The target was the Halobacterial output domain-containing protein.

Target sequence: MSYPDPSREVIDRIATLEGIAPTDLAPPNYDVLNDVIDPDALDALCRSGDRAPVPIEVVFEFNGYRVTVTNDGSVTVRVQSVDGRNR

Starting minibinder: SEKKELLEEIRSNLQRFFKSIEKRVEKAGSSGKPVKVTIKIGDFTITLEFPGAKSRKNRKARKFFEKVYEEIEDYLDELEN

Predicted structure:
């Protein structure tokens, strides 16, 4: 399929929110995605699409954001804590 | 059937996913990286939280994941029927 993998979408959305290029979402200022979750395993879960007989949702924290990925390929990124980020 | 084939695909992908998490927990004492992931499968929710250091919880993780695998298998079998 031609859809971008959820792991790439996570990186792209957080880089946009931080006002940086995706390649800059890296040490020392940021964690990389593989620090918190296996990107390949996450992507494999999410490629079942609408045909999946059961919905699957994965939630994790990454670079101060709460990330939700569903197996239809949907990615949601929210600020984890207003007090912690105060933006 | 198509439903059975799709459930077997999900089963395989979930096993891969949970195995990747189990490996991270096994390495947590040396990597210093904690594991914190919530997975919702239909109505079934699992929260995985393991410290980024050597701990009793991390040493017991294999038995915990064996239980997780069993519960997921039971749930998927219910969906097939």
């Amino acid at each position: 399929m031609s859809y971008p993998d959820p792991s790439r979408e996570v990186i792209d959305r957080i880089a946009t929110l931080e006002g940086i290029a995706p390649t800059d979402l890296a040490p020392p200022n940021y964690d990389v995605l593989n620090d918190v979750i296996d990107p390949d395993a996450l992507d494999a879960l999410c490629r079942s699409g609408d045909r999946a007989p059961v919905p699957i949702e994965v939630v994790f924290e990454f670079n101060g954001y709460r990330v939700t990925v569903t197996n239809d390929g949907s990615v949601t990124v929210r600020v984890q804590s207003v007090d912690g980020r105060n933006r | 059937s198509e439903k059975k084939e799709l459930l077997e695909e999900i089963r395989s992908n979930l096993q891969r996913f949970f195995k990747s998490i189990e490996k991270r927990v096994e390495k947590a004492g040396s990597s210093g990286k904690p594991v914190k992931v919530t997975i919702k499968i239909g109505d079934f929710t699992i929260t995985l939280e393991f410290p980024g250091a050597k701990s009793r919880k991390n040493r017991k993780a294999r038995k915990f994941f064996e239980k997780v695998y069993e519960e997921i298998e039971d749930y998927l079998d219910e969906l097939e029927n």

Every structure and effect described here came from computational prediction rather than measurement.

## Variant 1

Here's what L7F, E9A and K40P did to this binder: they sharply lowered its predicted affinity. No reliable pose emerged. In the starting design, Lys40 on the binder's first strand made a backbone hydrogen bond with target Glu57. Proline lacks an amide hydrogen and could have disrupted that pairing, although the two first-helix edits may have contributed.

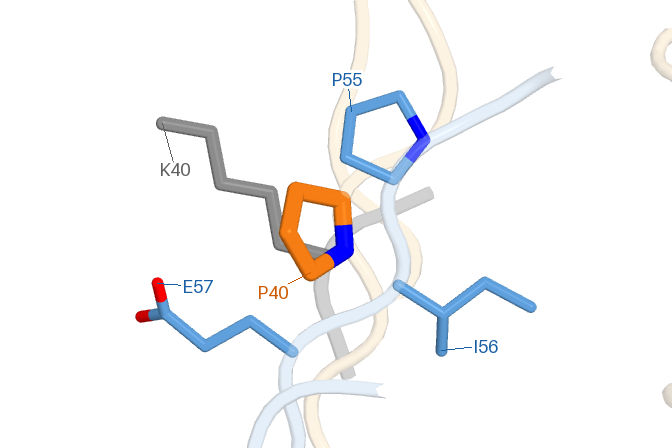
K40P laid onto the starting pose near target Pro55, Ile56 and Glu57, with the old side chain gray, the new one orange and target residues blue. These views use one predicted model apiece and draw its polar contacts as dashes; only those that persist from model to model count as bonds in the text.

## Variant 2

What K36Y, I39E and L76F did, basically, was greatly reduce predicted binding. The complex could not be modelled confidently. Tyrosine could not replace binder Lys36's salt bridge with target Glu61, and Glu39 would have put a negative charge near target Ile56 and Glu57. Either could have hurt.

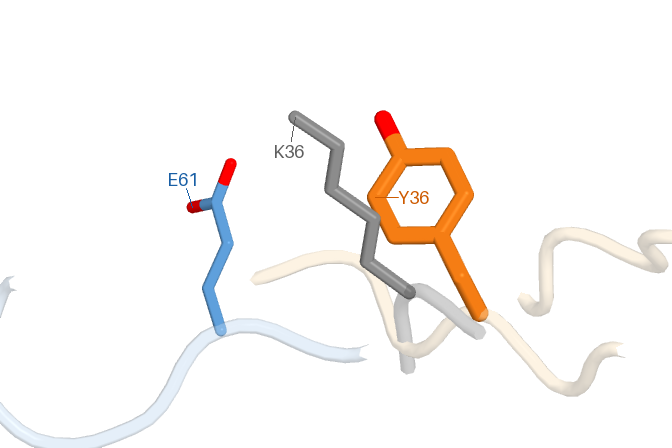
K36Y overlaid on the starting pose beside target Glu61.

## Variant 3

The prediction for L7I, N13D, V35I and R56W: affinity-reducing. On the binder's first helix, Ile7 only grazed target Pro53, where leucine had packed. Asp13 traded a hydrogen bond to the backbone of target Ala44 for one to Ser48. Neighboring binder residues also lost hydrophobic contacts, suggesting a less snugly seated helix.

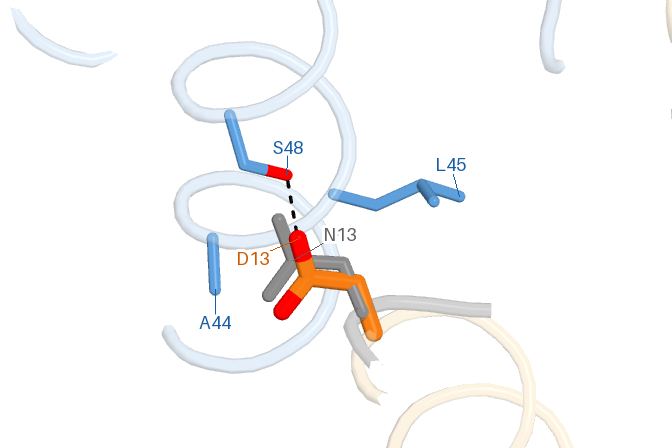
N13D with target Ala44, Leu45 and Ser48.

## Variant 4

Here's what R16A, K40L and L76I did: they kept predicted affinity about the same. Binder Ala16 gave up arginine's contact with target Ala44, apparently at little cost. Leu40 retained the backbone bond to target Glu57 and also rested against that residue, so the strand pairing did not require lysine.

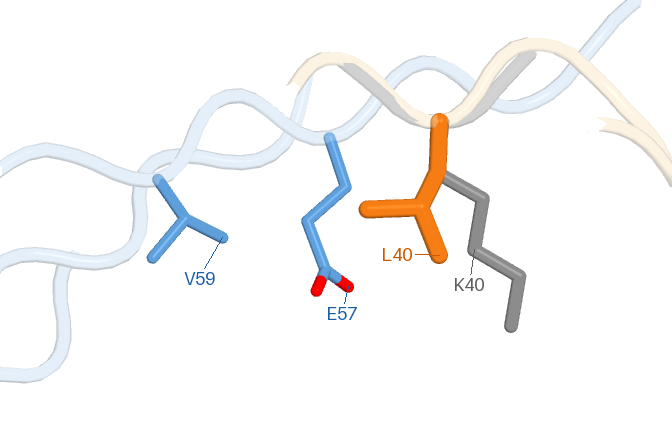
K40L with target Glu57 and Val59.

## Variant 5

What L7E, E9P, R16K and K40W did was reduce modelled binding. Binder Trp40 preserved the strand pairing, but Glu7 lost target Pro53, and Ile10 shifted from target Ala52, Pro53 and Val54 to Ile56. A charge at a nonpolar contact and a proline within the helix were both plausible causes.

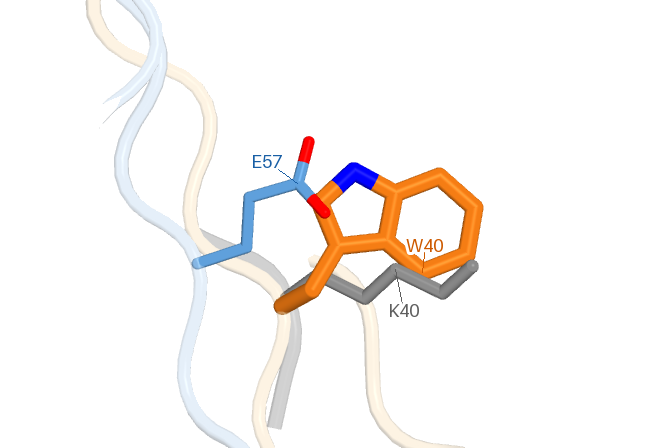
K40W beside target Glu57.

## Variant 6

I10M, R16N, T38V and G42M were together predicted to be affinity-reducing. Binder Met10 reached target Ser48, Gly49 and Ile56, and Met42 added packing against Val54 and Pro55. However, binder positions 6, 7 and 10 all let go of target Pro53, which may have outweighed those gains.

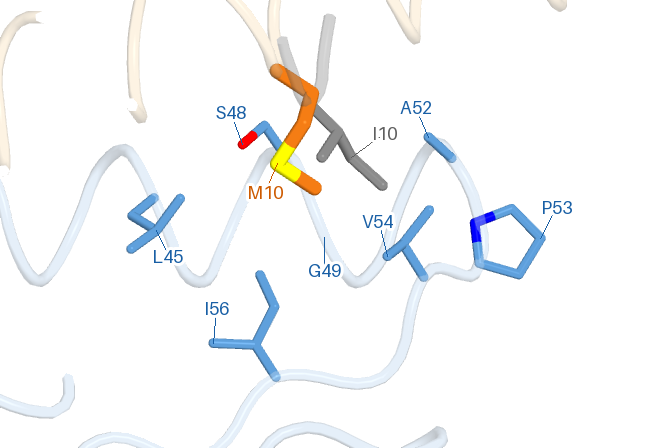
I10M among target Ser48, Gly49, Ala52, Pro53, Val54 and Ile56.

## Variant 7

Here's what L14D, I41L, Y75L and L76F did: they lowered expected affinity drastically. There was no trustworthy pose to inspect. Binder Leu14 had nestled against target Leu45 and Ile56, and the cost of burying aspartate between those hydrocarbon side chains made it the leading suspect.

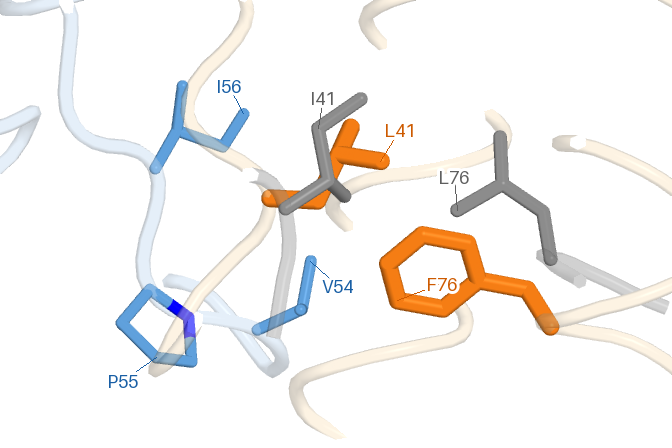
I41L and L76F placed on the starting pose near target Val54, Pro55 and Ile56.

## Variant 8

What E2H, L6F, L14N and I39L did, basically, was cut predicted binding severely. Again, no dependable complex formed. Binder position 14 had become polar, this time without a charge, while the bulkier Phe6 may have fitted poorly where leucine had met target Arg51 and Pro53.

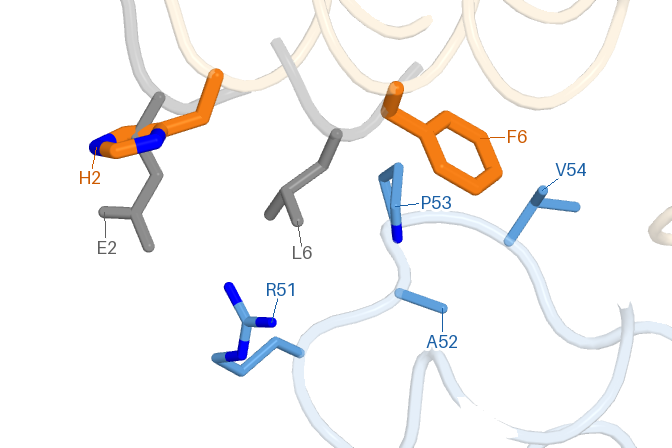
L6F and E2H superimposed on the starting pose near target Arg51, Ala52, Pro53 and Val54.

## Variant 9

The prediction for I10Q, K33R and K40R: affinity-enhancing. Binder Gln10 stayed against target Val54 and added a hydrogen bond to its backbone, something isoleucine's side chain could not do. In the binder's loop, Arg33 formed salt bridges with target Asp31 and Asp35, where lysine had reached only Asp35. Arg40 supplemented the backbone bond to target Glu57 with a salt bridge.

Arginine's broad, charged tip plausibly suited these acidic sites, though no edit was tested alone. This variant replaced the starting design as the parent sequence.

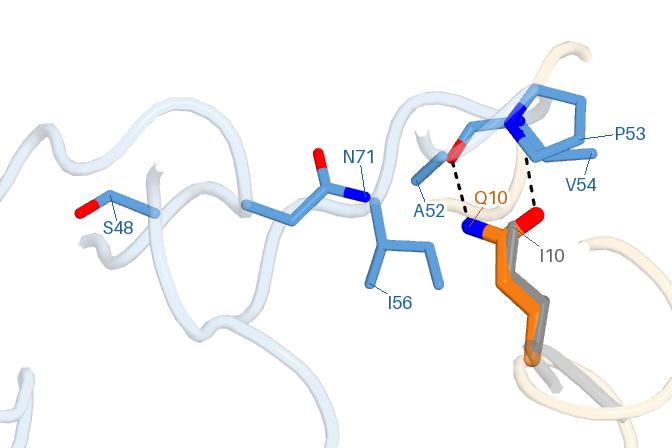
I10Q with target Ala52, Pro53, Val54 and Ile56.

## Variant 10

Here's what K3Y, L7V and N13D did to the new parent sequence: they left predicted affinity essentially unchanged. Binder Tyr3 settled against target Pro53, which lysine had only brushed, and Val7 maintained its own contact there. Asp13 lost the hydrogen bond to target Ala44 but kept its packing. The edits were not adopted.

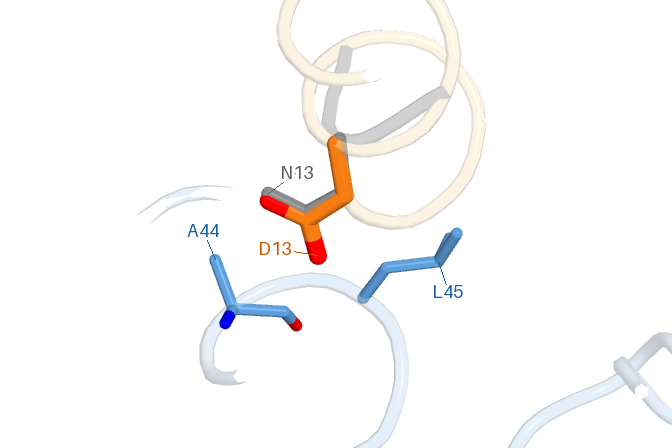
N13D beside target Ala44 and Leu45.

## Variant 11

What E2W, L7H and Q10A did was weaken computed binding. Binder His7 still met target Pro53, but Trp2 forfeited glutamate's salt bridge with target Arg51. Ala10 touched only target Ala52, losing both the packing and the hydrogen bond at Val54. Either lost polar interaction could have mattered.

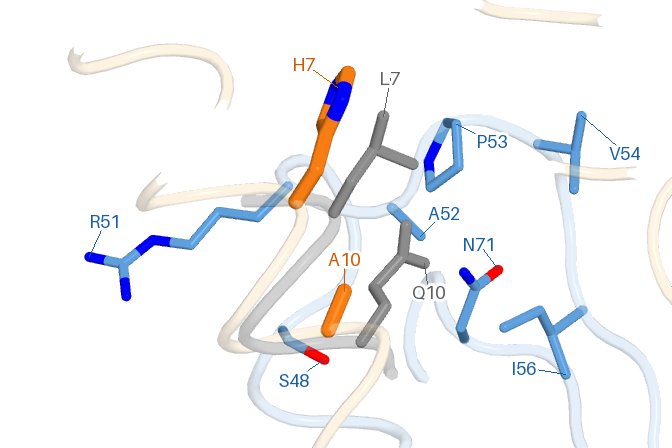
Q10A and L7H with target Arg51, Ala52, Pro53 and Val54.

## Variant 12

K3Y, L7V, I21L and K27R were together predicted to be affinity-enhancing. Binder Tyr3 and Val7 lay against target Pro53, as they had in variant 10 without a net gain. Helix positions 21 and 27 had no persistent target contact before or after, so the contacts did not fully explain the improvement. All four edits were carried into the parent sequence.

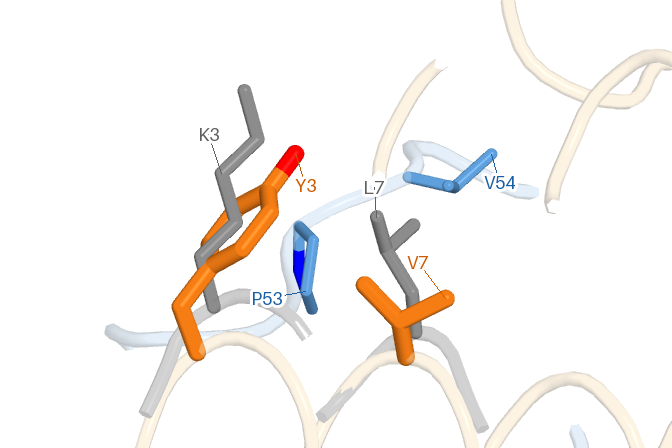
L7V and K3Y near target Pro53 and Val54.

## Variant 13

Here's what R33K, R40K and L79D did: they lowered predicted affinity steeply. Binder Lys33 held target Asp31 but lost Asp35, and Lys40 kept only its backbone bond to target Glu57. On the binder's second helix, Asp79 lost leucine's faint contact with target Val54. The result fitted a preference for arginine over lysine, though the new acid might have shared the blame.

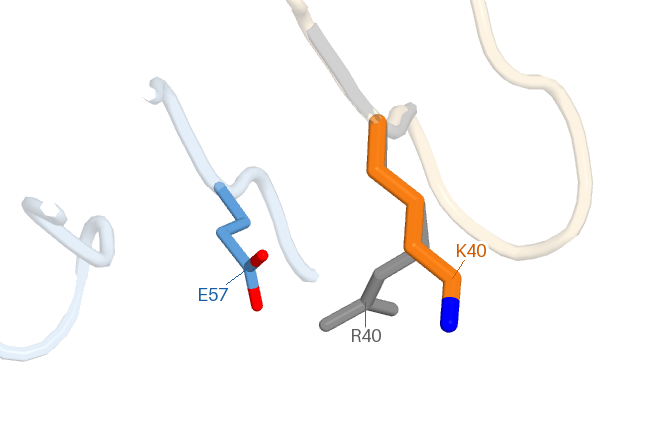
R40K beside target Glu57.

## Variant 14

What L6F, R33F, K36R and V37I did, basically, was greatly reduce modelled binding. Binder Arg36 preserved the salt bridge to target Glu61, but uncharged Phe33 lost those to Asp31 and Asp35. Phe6 moved onto target Val54 and Ile56 while binder Gln10 lost its hold on Val54, suggesting that the ring had displaced it.

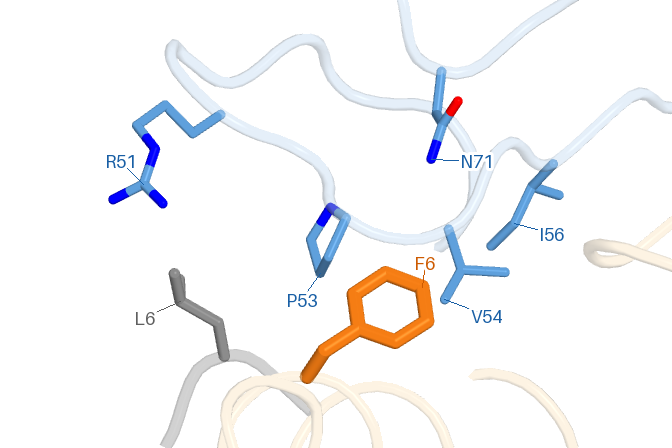
L6F among target Arg51, Pro53, Val54 and Ile56.

## Variant 15

The prediction for R40K, I41V and F64R: strongly affinity-reducing. Contacts at the edited positions offered no explanation, since even the salt bridge from binder position 40 to target Glu57 survived. Arg64 made no lasting target contact, but replacing an aromatic ring with a charge might have disturbed the binder's fold. Elsewhere, binder Lys36 lost its salt bridge to target Glu61, and Arg24 its bond to the backbone of target Asp35.

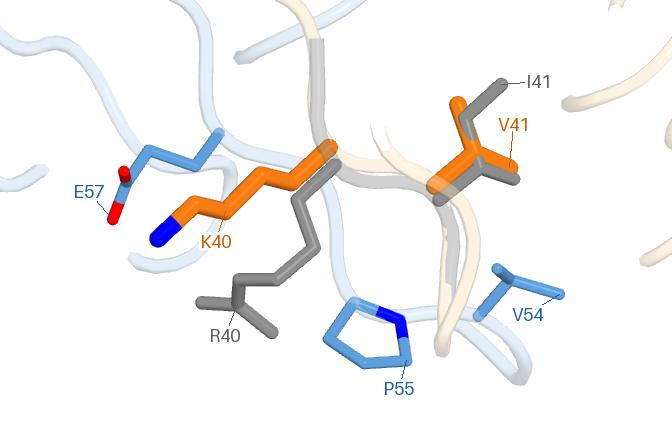
R40K and I41V with target Val54, Pro55 and Glu57.

## Variant 16

Here's what N13D, S30R and I41V did: they kept expected affinity roughly level. Binder Asp13 again packed against target Ala44 and Leu45 without asparagine's hydrogen bond, suggesting that bond was dispensable. Arg30 did not engage the target, and Val41 remained peripheral.

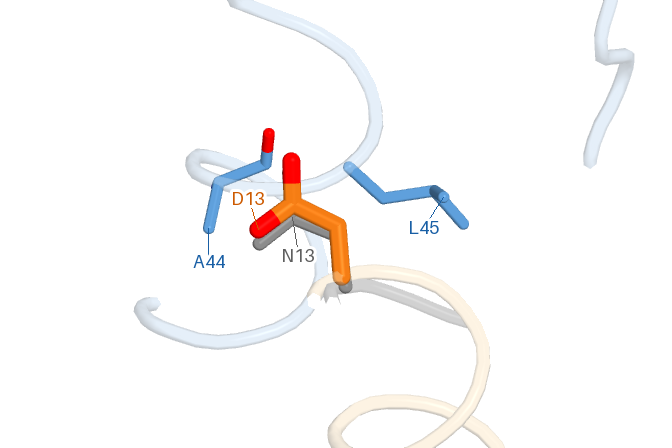
N13D next to target Ala44 and Leu45.

## Variant 17

What L14M, F17M and R40H did was leave predicted binding about as it was. Binder Met17 covered target Ile37, Ala41, Leu42 and Leu45, missing only phenylalanine's contact with Val58. Met14 shifted from target Leu45 and Ile56 to Val54. Flexible, nonpolar methionine apparently sufficed at both sites. His40 lost the salt bridge to target Glu57 but retained the packing and backbone bond. The parent sequence was kept.

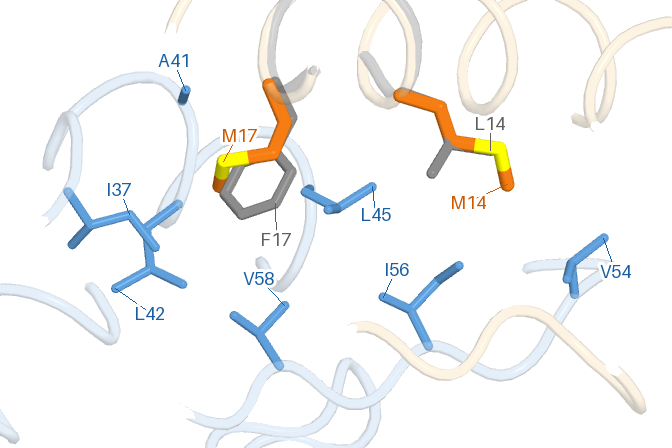
F17M and L14M with target Ile37, Ala41, Leu42, Leu45, Val54, Ile56 and Val58.

## Variant 18

E9L, R24K and R33E were together predicted to be strongly affinity-reducing. Binder Glu33 lost contact with target Asp31 and Asp35, probably through charge repulsion. Lys24, on the first helix, still bonded to target Asn34 but lost arginine's hydrogen bonds to the backbone of Asp35 and Ile37.

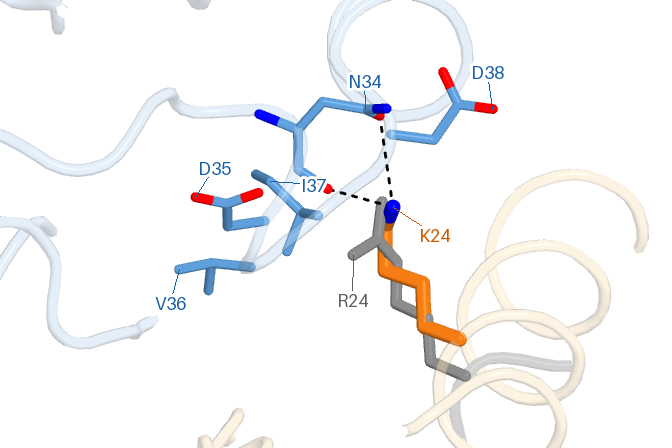
R24K beside target Asn34, Asp35, Val36, Ile37 and Asp38.

## Variant 19

Here's what L6F, E9P, Q10I and R24K did: they lowered computed affinity by a wide margin. Binder Lys24 again made a thinner hydrogen-bond network, Ile10 could not bond to the backbone of target Val54, and Phe6 left target Arg51 and Pro53 for Ala52. Pro9 may also have distorted the helix, so no single cause stood out.

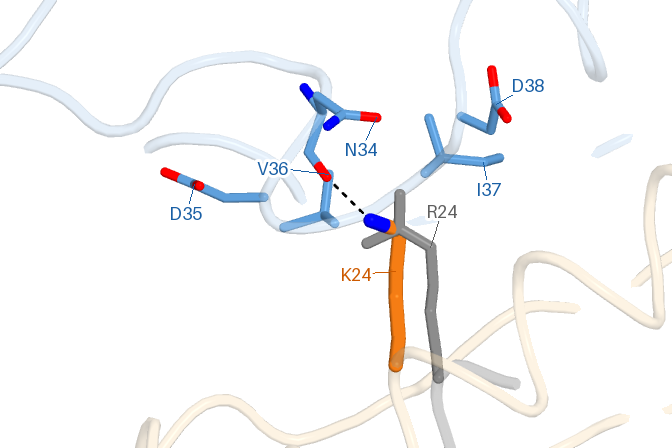
R24K with the target stretch from Asn34 to Asp38.

## What the predictions favored

The best design overall was variant 12, which carried K3Y, L7V, I10Q, I21L, K27R, K33R and K40R relative to the start.

Final sequence: SEYKELVEEQRSNLQRFFKSLEKRVERAGSSGRPVKVTIRIGDFTITLEFPGAKSRKNRKARKFFEKVYEEIEDYLDELEN

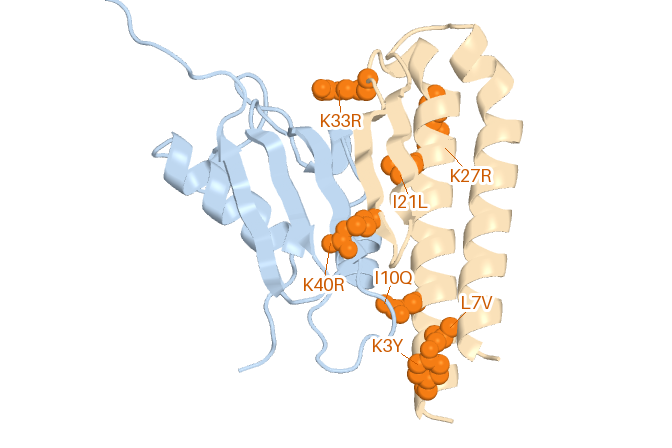
The final complex, with the target pale blue, the binder pale orange and side chains that differ from the start as orange spheres.

Because edits always came in groups, preferences at single positions remained inferences. The predictions favored a first helix with a nonpolar face: Leu14 and Phe17, or methionines, over the target patch around Leu45, and Tyr3, Leu6 and Val7 around target Pro53. Between those clusters, glutamine at binder position 10 supplied both packing and a hydrogen bond at target Val54.

They also favored arginine at binder position 24, to bond with the target backbone at Asn34, Asp35 and Ile37, and at 33, to pair with target Asp31 and Asp35. Binder positions 38, 40 and 42 provided backbone pairing with target Val59, Glu57 and Pro55. Binder Lys36 and Arg40 added salt bridges to target Glu61 and Glu57, although position 40 tolerated some other side chains.

The changes to avoid, judging by the variants predicted to bind more weakly, were proline at binder positions 9 or 40, polar residues at 14, phenylalanine at 6, a charge at 64, and replacement of Arg24 or Arg33, even by lysine.